A phenylalanine sits on a helix of the target, a high-potential iron-sulfur protein from Pseudomonadota, where side chains from the first and third helices of a 70-residue minibinder close around it. Every structure and binding outcome here is a computer prediction, not a measurement.

Target sequence: MNVESTTDRRRFFKLVSASAAGIALLATLPRRAWAALPHLSIENSPTAKSLHYVEDDTKAVAPHQPGQDCAACVHYQGKPGDEYGPCAIFPGFDVKAKGWCAAFQKKA

Starting binder: DWVVYAVYYAANKLLDHAENGGGSREDLEKLAKKLKKEIKKLAKKEGQPEEAAAAAEAQVDVDVYLILND

This is the structural model for those sequences.
């Protein structure tokens, strides 16, 4: 079965541009400032909306499975016990540790 | 800036592959793994923080998801 693109090229690159800006911003900040980033929401990040981000994984949509939250995700960069922490998926934002998004990848 | 270049380069390669190559989902995922490896290598060569490299690699995974699902 051939892969078929379902995304709008213009919308796709708008999301890519926002991510690139966030990564560039992070690269210029001292690491202690990373804990003071704005909290991610679907209202302030179109990428978060596209990835179906929620702050409570019990409200997540398919393909979410129990036990899958940002704290268990390979992309999560917060510390154990933190309520919010940075996520590599959403550069420039802190995500809720008990949240989830569709880009979830379980740690090994 | 290498970060902007690498992120755009990878996104463009993935989208072009999906639109023009006609390959399978497995082929797209293999390309994504290759691009993440290239990003990691480039970031190391440019002396970039590991966290910025990790974010750039994570964007490859986001790109694949968006192409396949959005």
């Amino acid at each position: 079965m051939n892969v078929e693109s379902t995304t709008d090229r213009r919308r796709f690159f708008k999301l890519v541009s926002a991510s690139a800006a966030g990564i560039a911003l992070l690269a210029t900040l001292p690491r202690r400032a990373w804990a003071a980033l704005p909290h991610l929401s679907i209202e302030n990040s179109p990428t978060a909306k596209s990835l179906h981000y929620v702050e409570d994984d019990t409200k997540a949509v398919a393909p979410h499975q129990p036990g899958q939250d940002c704290a268990a995700c390979v992309h999560y960069q917060g510390k154990p016990g933190d309520e919010y922490g940075p996520c590599a998926i959403f550069p420039g934002f802190d995500v809720k540790a008990k949240g989830w998004c569709a880009a979830f990848q379980k740690k090994a | 800036d290498w970060v902007v270049y690498a992120v755009y380069y990878a996104a463009n390669k993935l989208l072009d592959h999906a639109e023009n190559g006609g390959g399978s989902r497995e082929d797209l995922e293999k390309l994504a793994k290759k691009l993440k490896k290239e990003i990691k290598k480039l970031a190391k060569k440019e002396g970039q923080p590991e966290e910025a490299a990790a974010a750039a690699e994570a964007q490859v995974d986001v790109d694949v998801y968006l192409i396949l699902n959005d």

Binder helix 1 runs along the target helix from R9 to I23, past that phenylalanine, F12. Helix 3 meets the same target helix and also reaches the target's W34, L51, A88 and I89. Each round mutates the reference, meaning the best binder so far.

## Round 1

Predicted binding verdict, V to A at position 3 in the binder: much worsened. The valine, on helix 1, rests against target I23, and with alanine the binder has no reliable placement. A lone methyl group is probably too short to cover this hydrophobic spot.

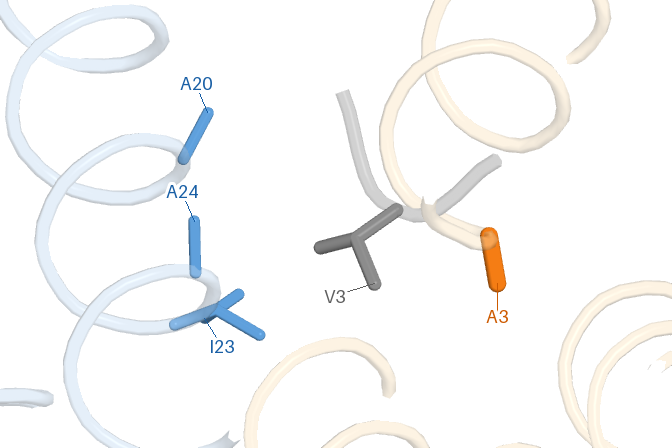
V to A at position 3, overlaid on the earlier pose, with the old side chain gray, the new one orange and target A20, I23 and A24 blue. Here and below, any dashes link polar atoms that lie close in one sampled model; the discussion ignores those that don't recur across predictions.

## Round 2

For the variant with L to T at position 66, predicted affinity falls relative to the reference. The leucine, on helix 3, lies against target F12 and L15, and the bound arrangement becomes uncertain without it. Shorter and partly polar, threonine likely suits these greasy neighbors less well.

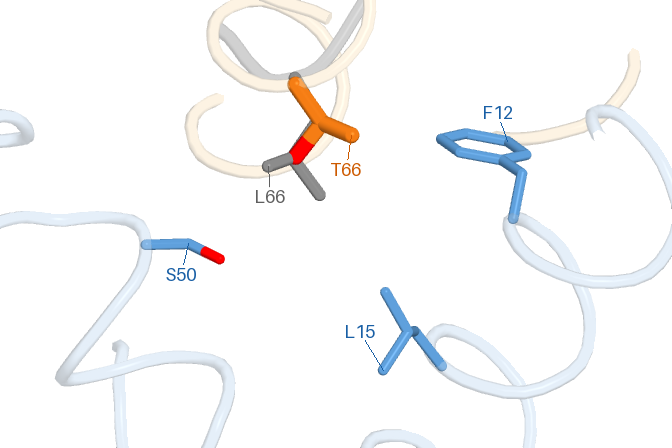
L to T at position 66, with target F12, L15 and S50.

## Round 3

Looking at S to T at position 24, the computed binding verdict is neutral. This loop residue grazes target V3 as serine and target N2 as threonine, so little changes at the interface. The reference keeps serine.

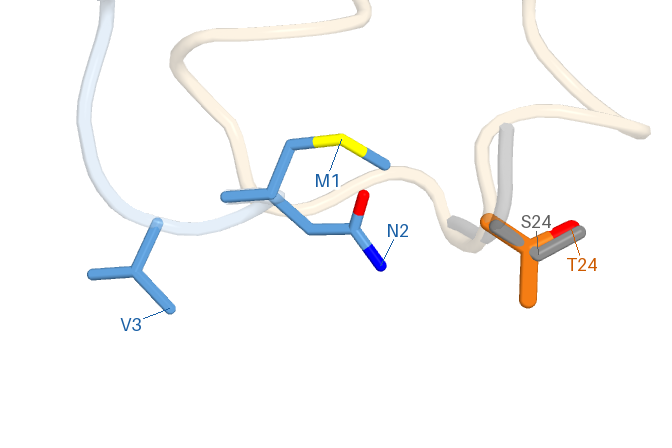
S to T at position 24, with target M1, N2 and V3.

## Round 4

If E to D at position 50 is tested, it is expected to come out level with the reference. Neither acid makes a lasting target contact from this spot on helix 3, which may be why length matters little. Glutamate stays.

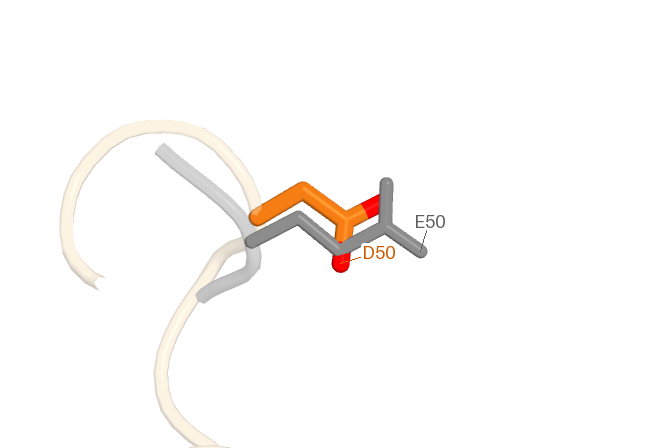
E to D at position 50, with no target residue close enough to draw.

## Round 5

On this prediction, D to G at position 70 would leave binding about the same. The terminal aspartate forms a salt bridge with target R11 and a backbone hydrogen bond to target T6, and glycine keeps neither. Polar contacts at a chain end may be too mobile to add much. The reference is unchanged.

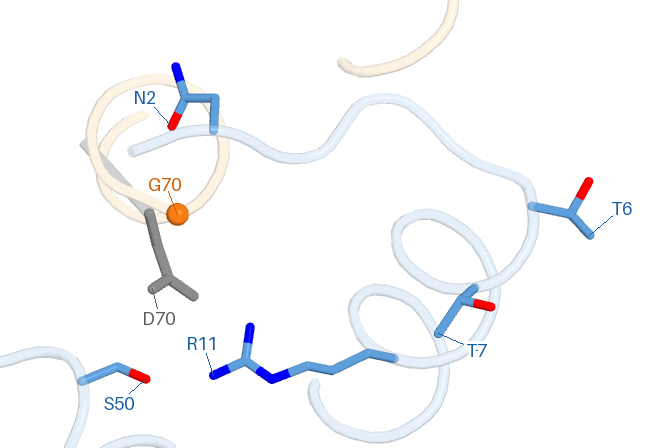
D to G at position 70, with target T6, R11 and S50.

## Round 6

Predicted binding verdict, V to L at position 4, E to V at position 51 and A to M at position 56: much worsened. In the reference, binder E51 pairs with target R31 and leans on target W34, while positions 4 and 56 just brush target A20 and I23, respectively. The variant cannot be placed with confidence. Losing the charge or crowding the target helix could each be responsible.

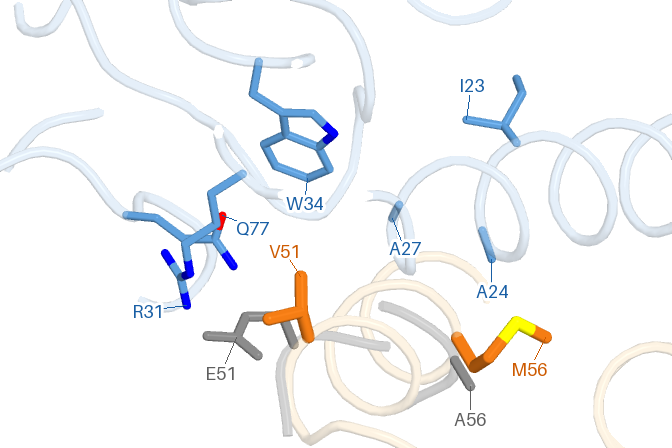
E to V at position 51 and A to M at position 56, with target I23, R31 and W34.

## Round 7

With A to G at position 11, modelled affinity falls below that of the reference. The alanine tucks against target F12 and V16, whereas glycine yields no dependable complex. It removes the contacting methyl group and may also loosen helix 1.

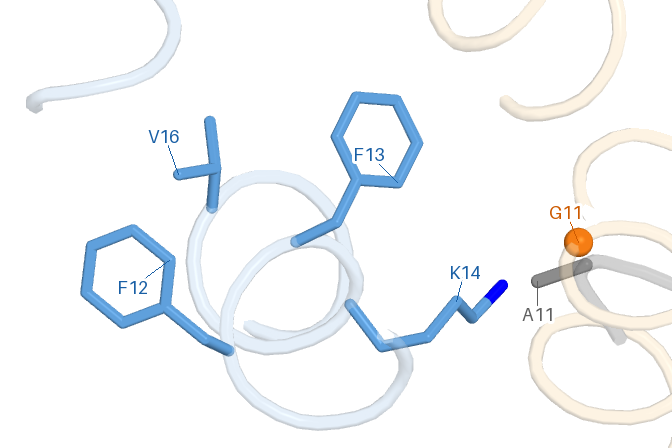
A to G at position 11, with target F12, F13 and V16.

## Round 8

Looking at A to L at position 18, the predicted binding verdict is unfavorable. This helix 1 alanine only skims target V3, and the leucine variant's placement is uncertain. So faint a contact does not explain the loss.

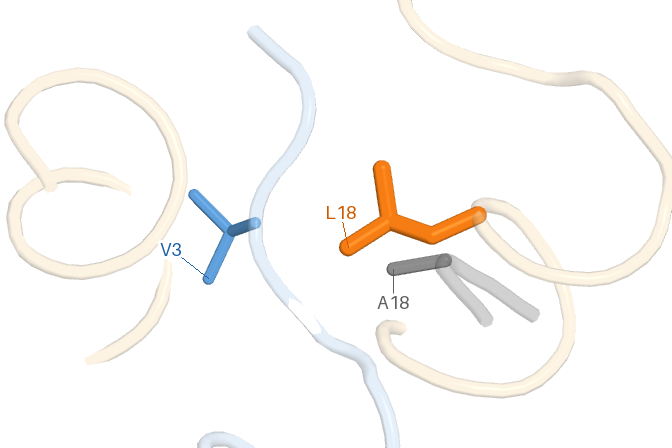
A to L at position 18, with target V3.

## Round 9

If Q to E at position 59 is tested, it is predicted to come out far behind the reference. The glutamine, on helix 3, sits against target S19 and hydrogen-bonds to it; with glutamate, no convincing binding mode emerges. The shapes are nearly the same, so the likely costs are a lost hydrogen-bond donor and a charge inside the interface.

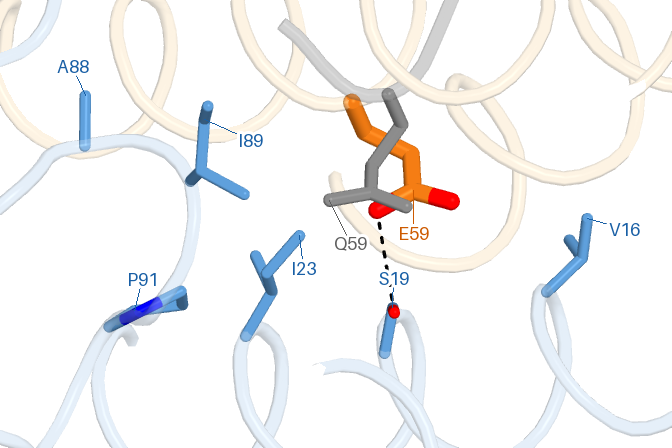
Q to E at position 59, with target S19, A88, I89 and P91.

## Round 10

On this prediction, L to W at position 15, A to I at position 52 and D to N at position 63 would together make binding much stronger. The variant becomes the reference.

Where leucine touches target R9, F12 and F13, tryptophan spreads over D8, R9 and F12. Position 52 goes from grazing target I23 and A27 to nestling against L26, A27 and W34, a hydrophobic patch suited to isoleucine. Position 63 stays on target F12 but no longer holds a charge beside the ring. Binder Q59 also gains contact with target P91 and a hydrogen bond to the target's A88 backbone, while binder E51 loses its salt bridge to target R31 and binder L66 leaves target L15. Each mutation plausibly helps, but none is tested alone.

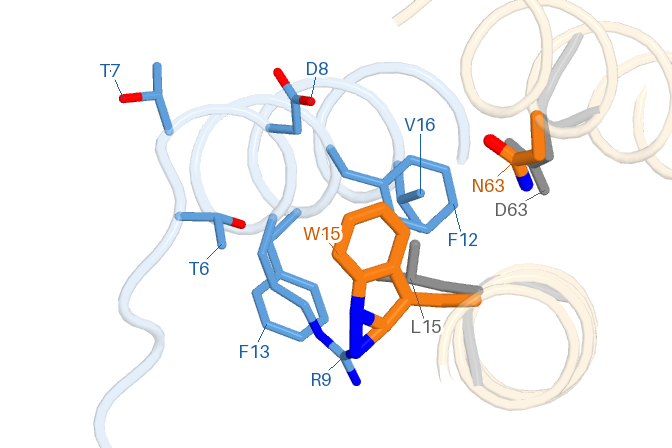
L to W at position 15 and D to N at position 63, with target D8, R9, F12 and F13.

## Round 11

Computed binding verdict, D to N at position 1, E to F at position 51 and A to L at position 55: much worsened. Position 1 skims target A24 either way. Phenylalanine keeps the contact with target W34 and the backbone hydrogen bond to target Q77, but leans on R31 in place of Q77. Leucine adds target L26 and W34 to alanine's I23 and A88, while binder I52 loses L26. The larger side chains may be competing for one patch, though their effects cannot be separated.

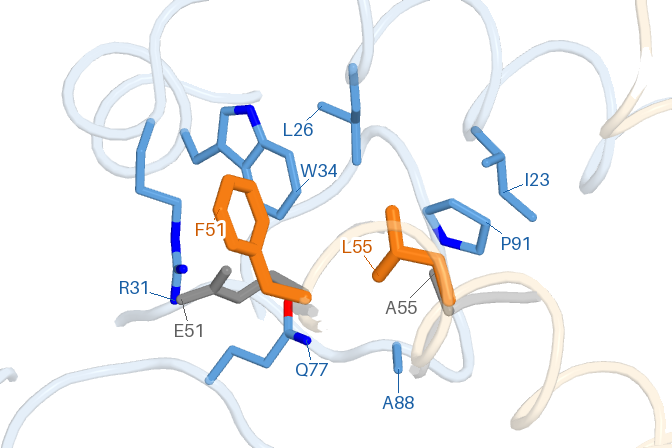
A to L at position 55 and E to F at position 51, with target I23, L26, R31 and W34.

## Round 12

For the variant with A to W at position 55, predicted affinity falls steeply relative to the reference. Alanine fits between target I23 and A88, and tryptophan leaves the binder without a trustworthy placement. The gap is probably too narrow for an indole ring.

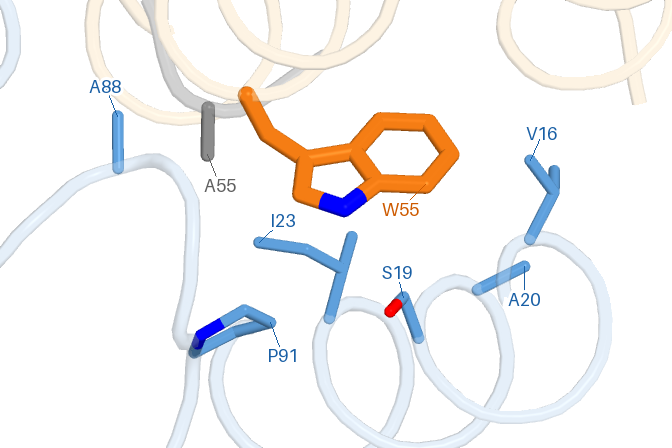
A to W at position 55, with target S19, I23, A88 and P91.

## Round 13

Looking at S to T at position 24 on the current reference, the predicted binding verdict is favorable, and the mutation is carried forward. Neither loop residue holds on to the target, although binder L66 regains target L15. Since the same mutation is neutral in round 3, its benefit seems indirect and dependent on the rest of the binder.

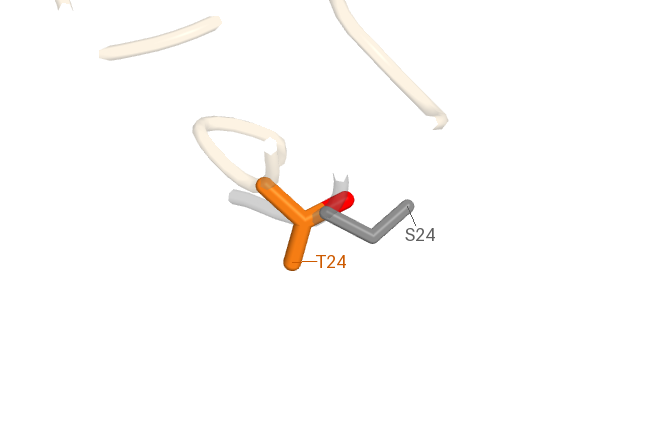
S to T at position 24, with no target residue close enough to draw.

## Round 14

If A to K at position 54 is tested, it is expected to come out behind the reference. Both residues merely brush target Q77 and A88 from helix 3. Elsewhere, binder E19 gains a salt bridge to target R9, but binder V7, W15 and L66 lose target A20, D8 and L15, respectively. Lysine may shift how the whole binder sits.

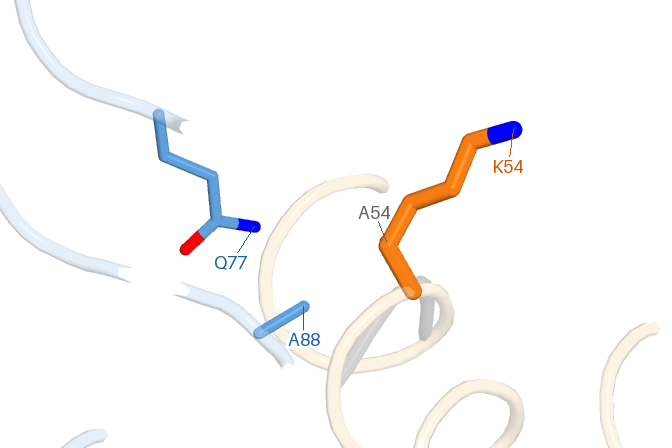
A to K at position 54, with target Q77 and A88.

## Round 15

On this prediction, N to H at position 69 would make binding stronger, and histidine joins the reference. Neither residue, at the end of helix 3, consistently touches the target, so the contacts leave the gain unexplained.

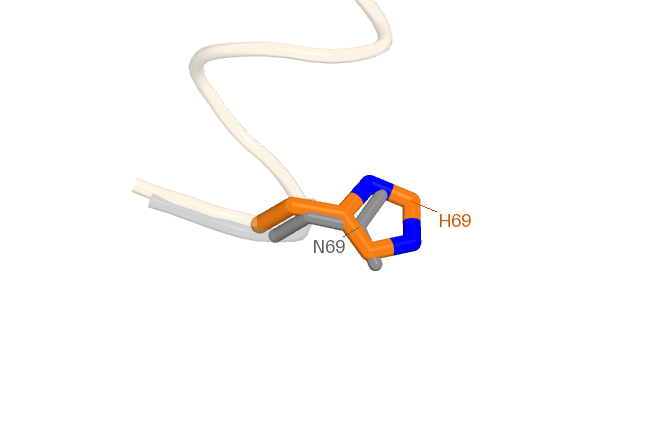
N to H at position 69, with no target residue close enough to draw.

## Round 16

Predicted binding verdict, A to K at position 54, A to V at position 56 and I to L at position 67: much worsened. Position 54 still grazes target Q77 and A88, valine presses on target I23 where alanine hardly reaches, and position 67 stays on target F12. Binder D16 loses its salt bridge to target R9, and binder E51 no longer rests against target Q77. Round 14 makes lysine a suspect, but the others may contribute.

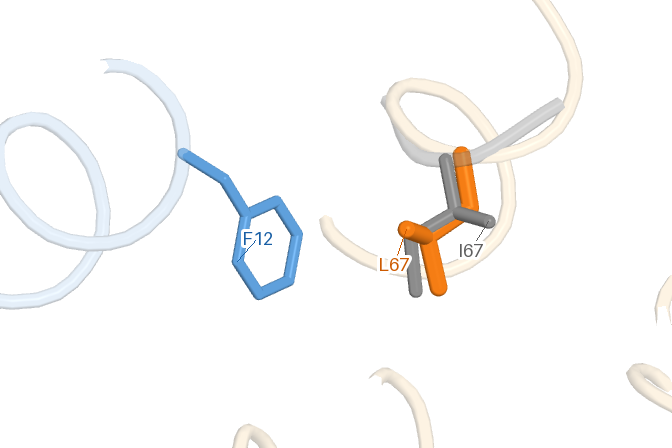
I to L at position 67, with target F12.

## Round 17

With A to K at position 54 alone, computed affinity falls sharply relative to the current reference. The light touch on target Q77 and A88 persists, but binder V3, V7 and A55 lose target A24, A20 and A88, respectively, and binder D70 nears the like-charged target D8. Lysine is thus enough for a large predicted loss, again perhaps by unseating the binder.

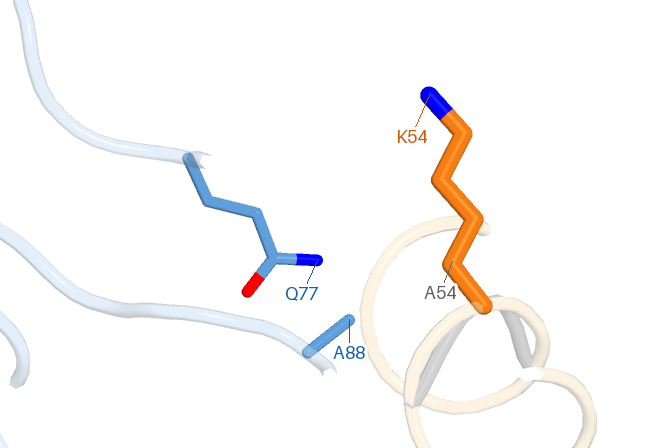
A to K at position 54, with target Q77 and A88.

## Round 18

Looking at I to L at position 67 alone, the modelled binding verdict is unfavorable. Both isomers contact target F12 from helix 3, yet binder V3 comes off target I23 and A24, and binder V7 off target A20. The different branching may tilt the binder and lift its far end. Isoleucine stays.

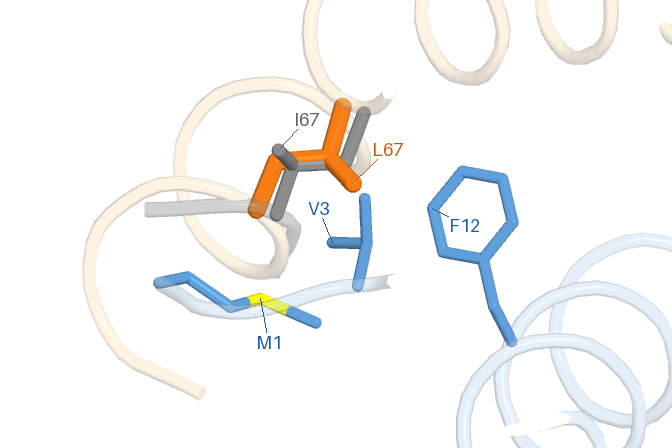
I to L at position 67, with target M1, V3 and F12.

## The resulting design

The best design is the reference set in round 15. It carries W15, T24, I52, N63 and H69, has a confidently modelled interface, and is predicted to bind far better than the starting binder.

Final binder: DWVVYAVYYAANKLWDHAENGGGTREDLEKLAKKLKKEIKKLAKKEGQPEEIAAAAEAQVDVNVYLILHD

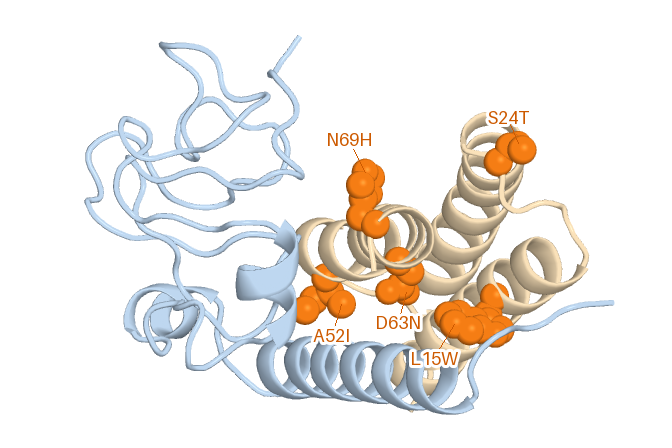
The whole final complex, with the target pale blue, the binder pale orange and side chains that differ from the start as orange spheres.

## What this target wants

The predictions favor a close, uncharged enclosure of target F12, built from binder A11, W15, N63, L66 and I67. Further along, they favor medium hydrophobic side chains: binder V3 on target I23 and A24, and binder I52 on target L26, A27 and W34. The binder's W15, I52 and N63 are supported only as a set. Between these patches, a neutral amide at position 59 hydrogen-bonds to target S19 and the backbone of target A88 and I89. Binder D16, E51 and D70 form salt bridges with target R9, R31 and R11, though the last appears dispensable in the starting design. Binder T24 and H69 are favored without steady contact.

The predictions argue against trimming binder positions 3, 11 or 66, placing an acid at 59, or swapping isoleucine for leucine at 67. They also prefer alanine to leucine at 18, to lysine at 54 and to tryptophan at 55, where a small side chain seems to let helix 3 lie close to the target.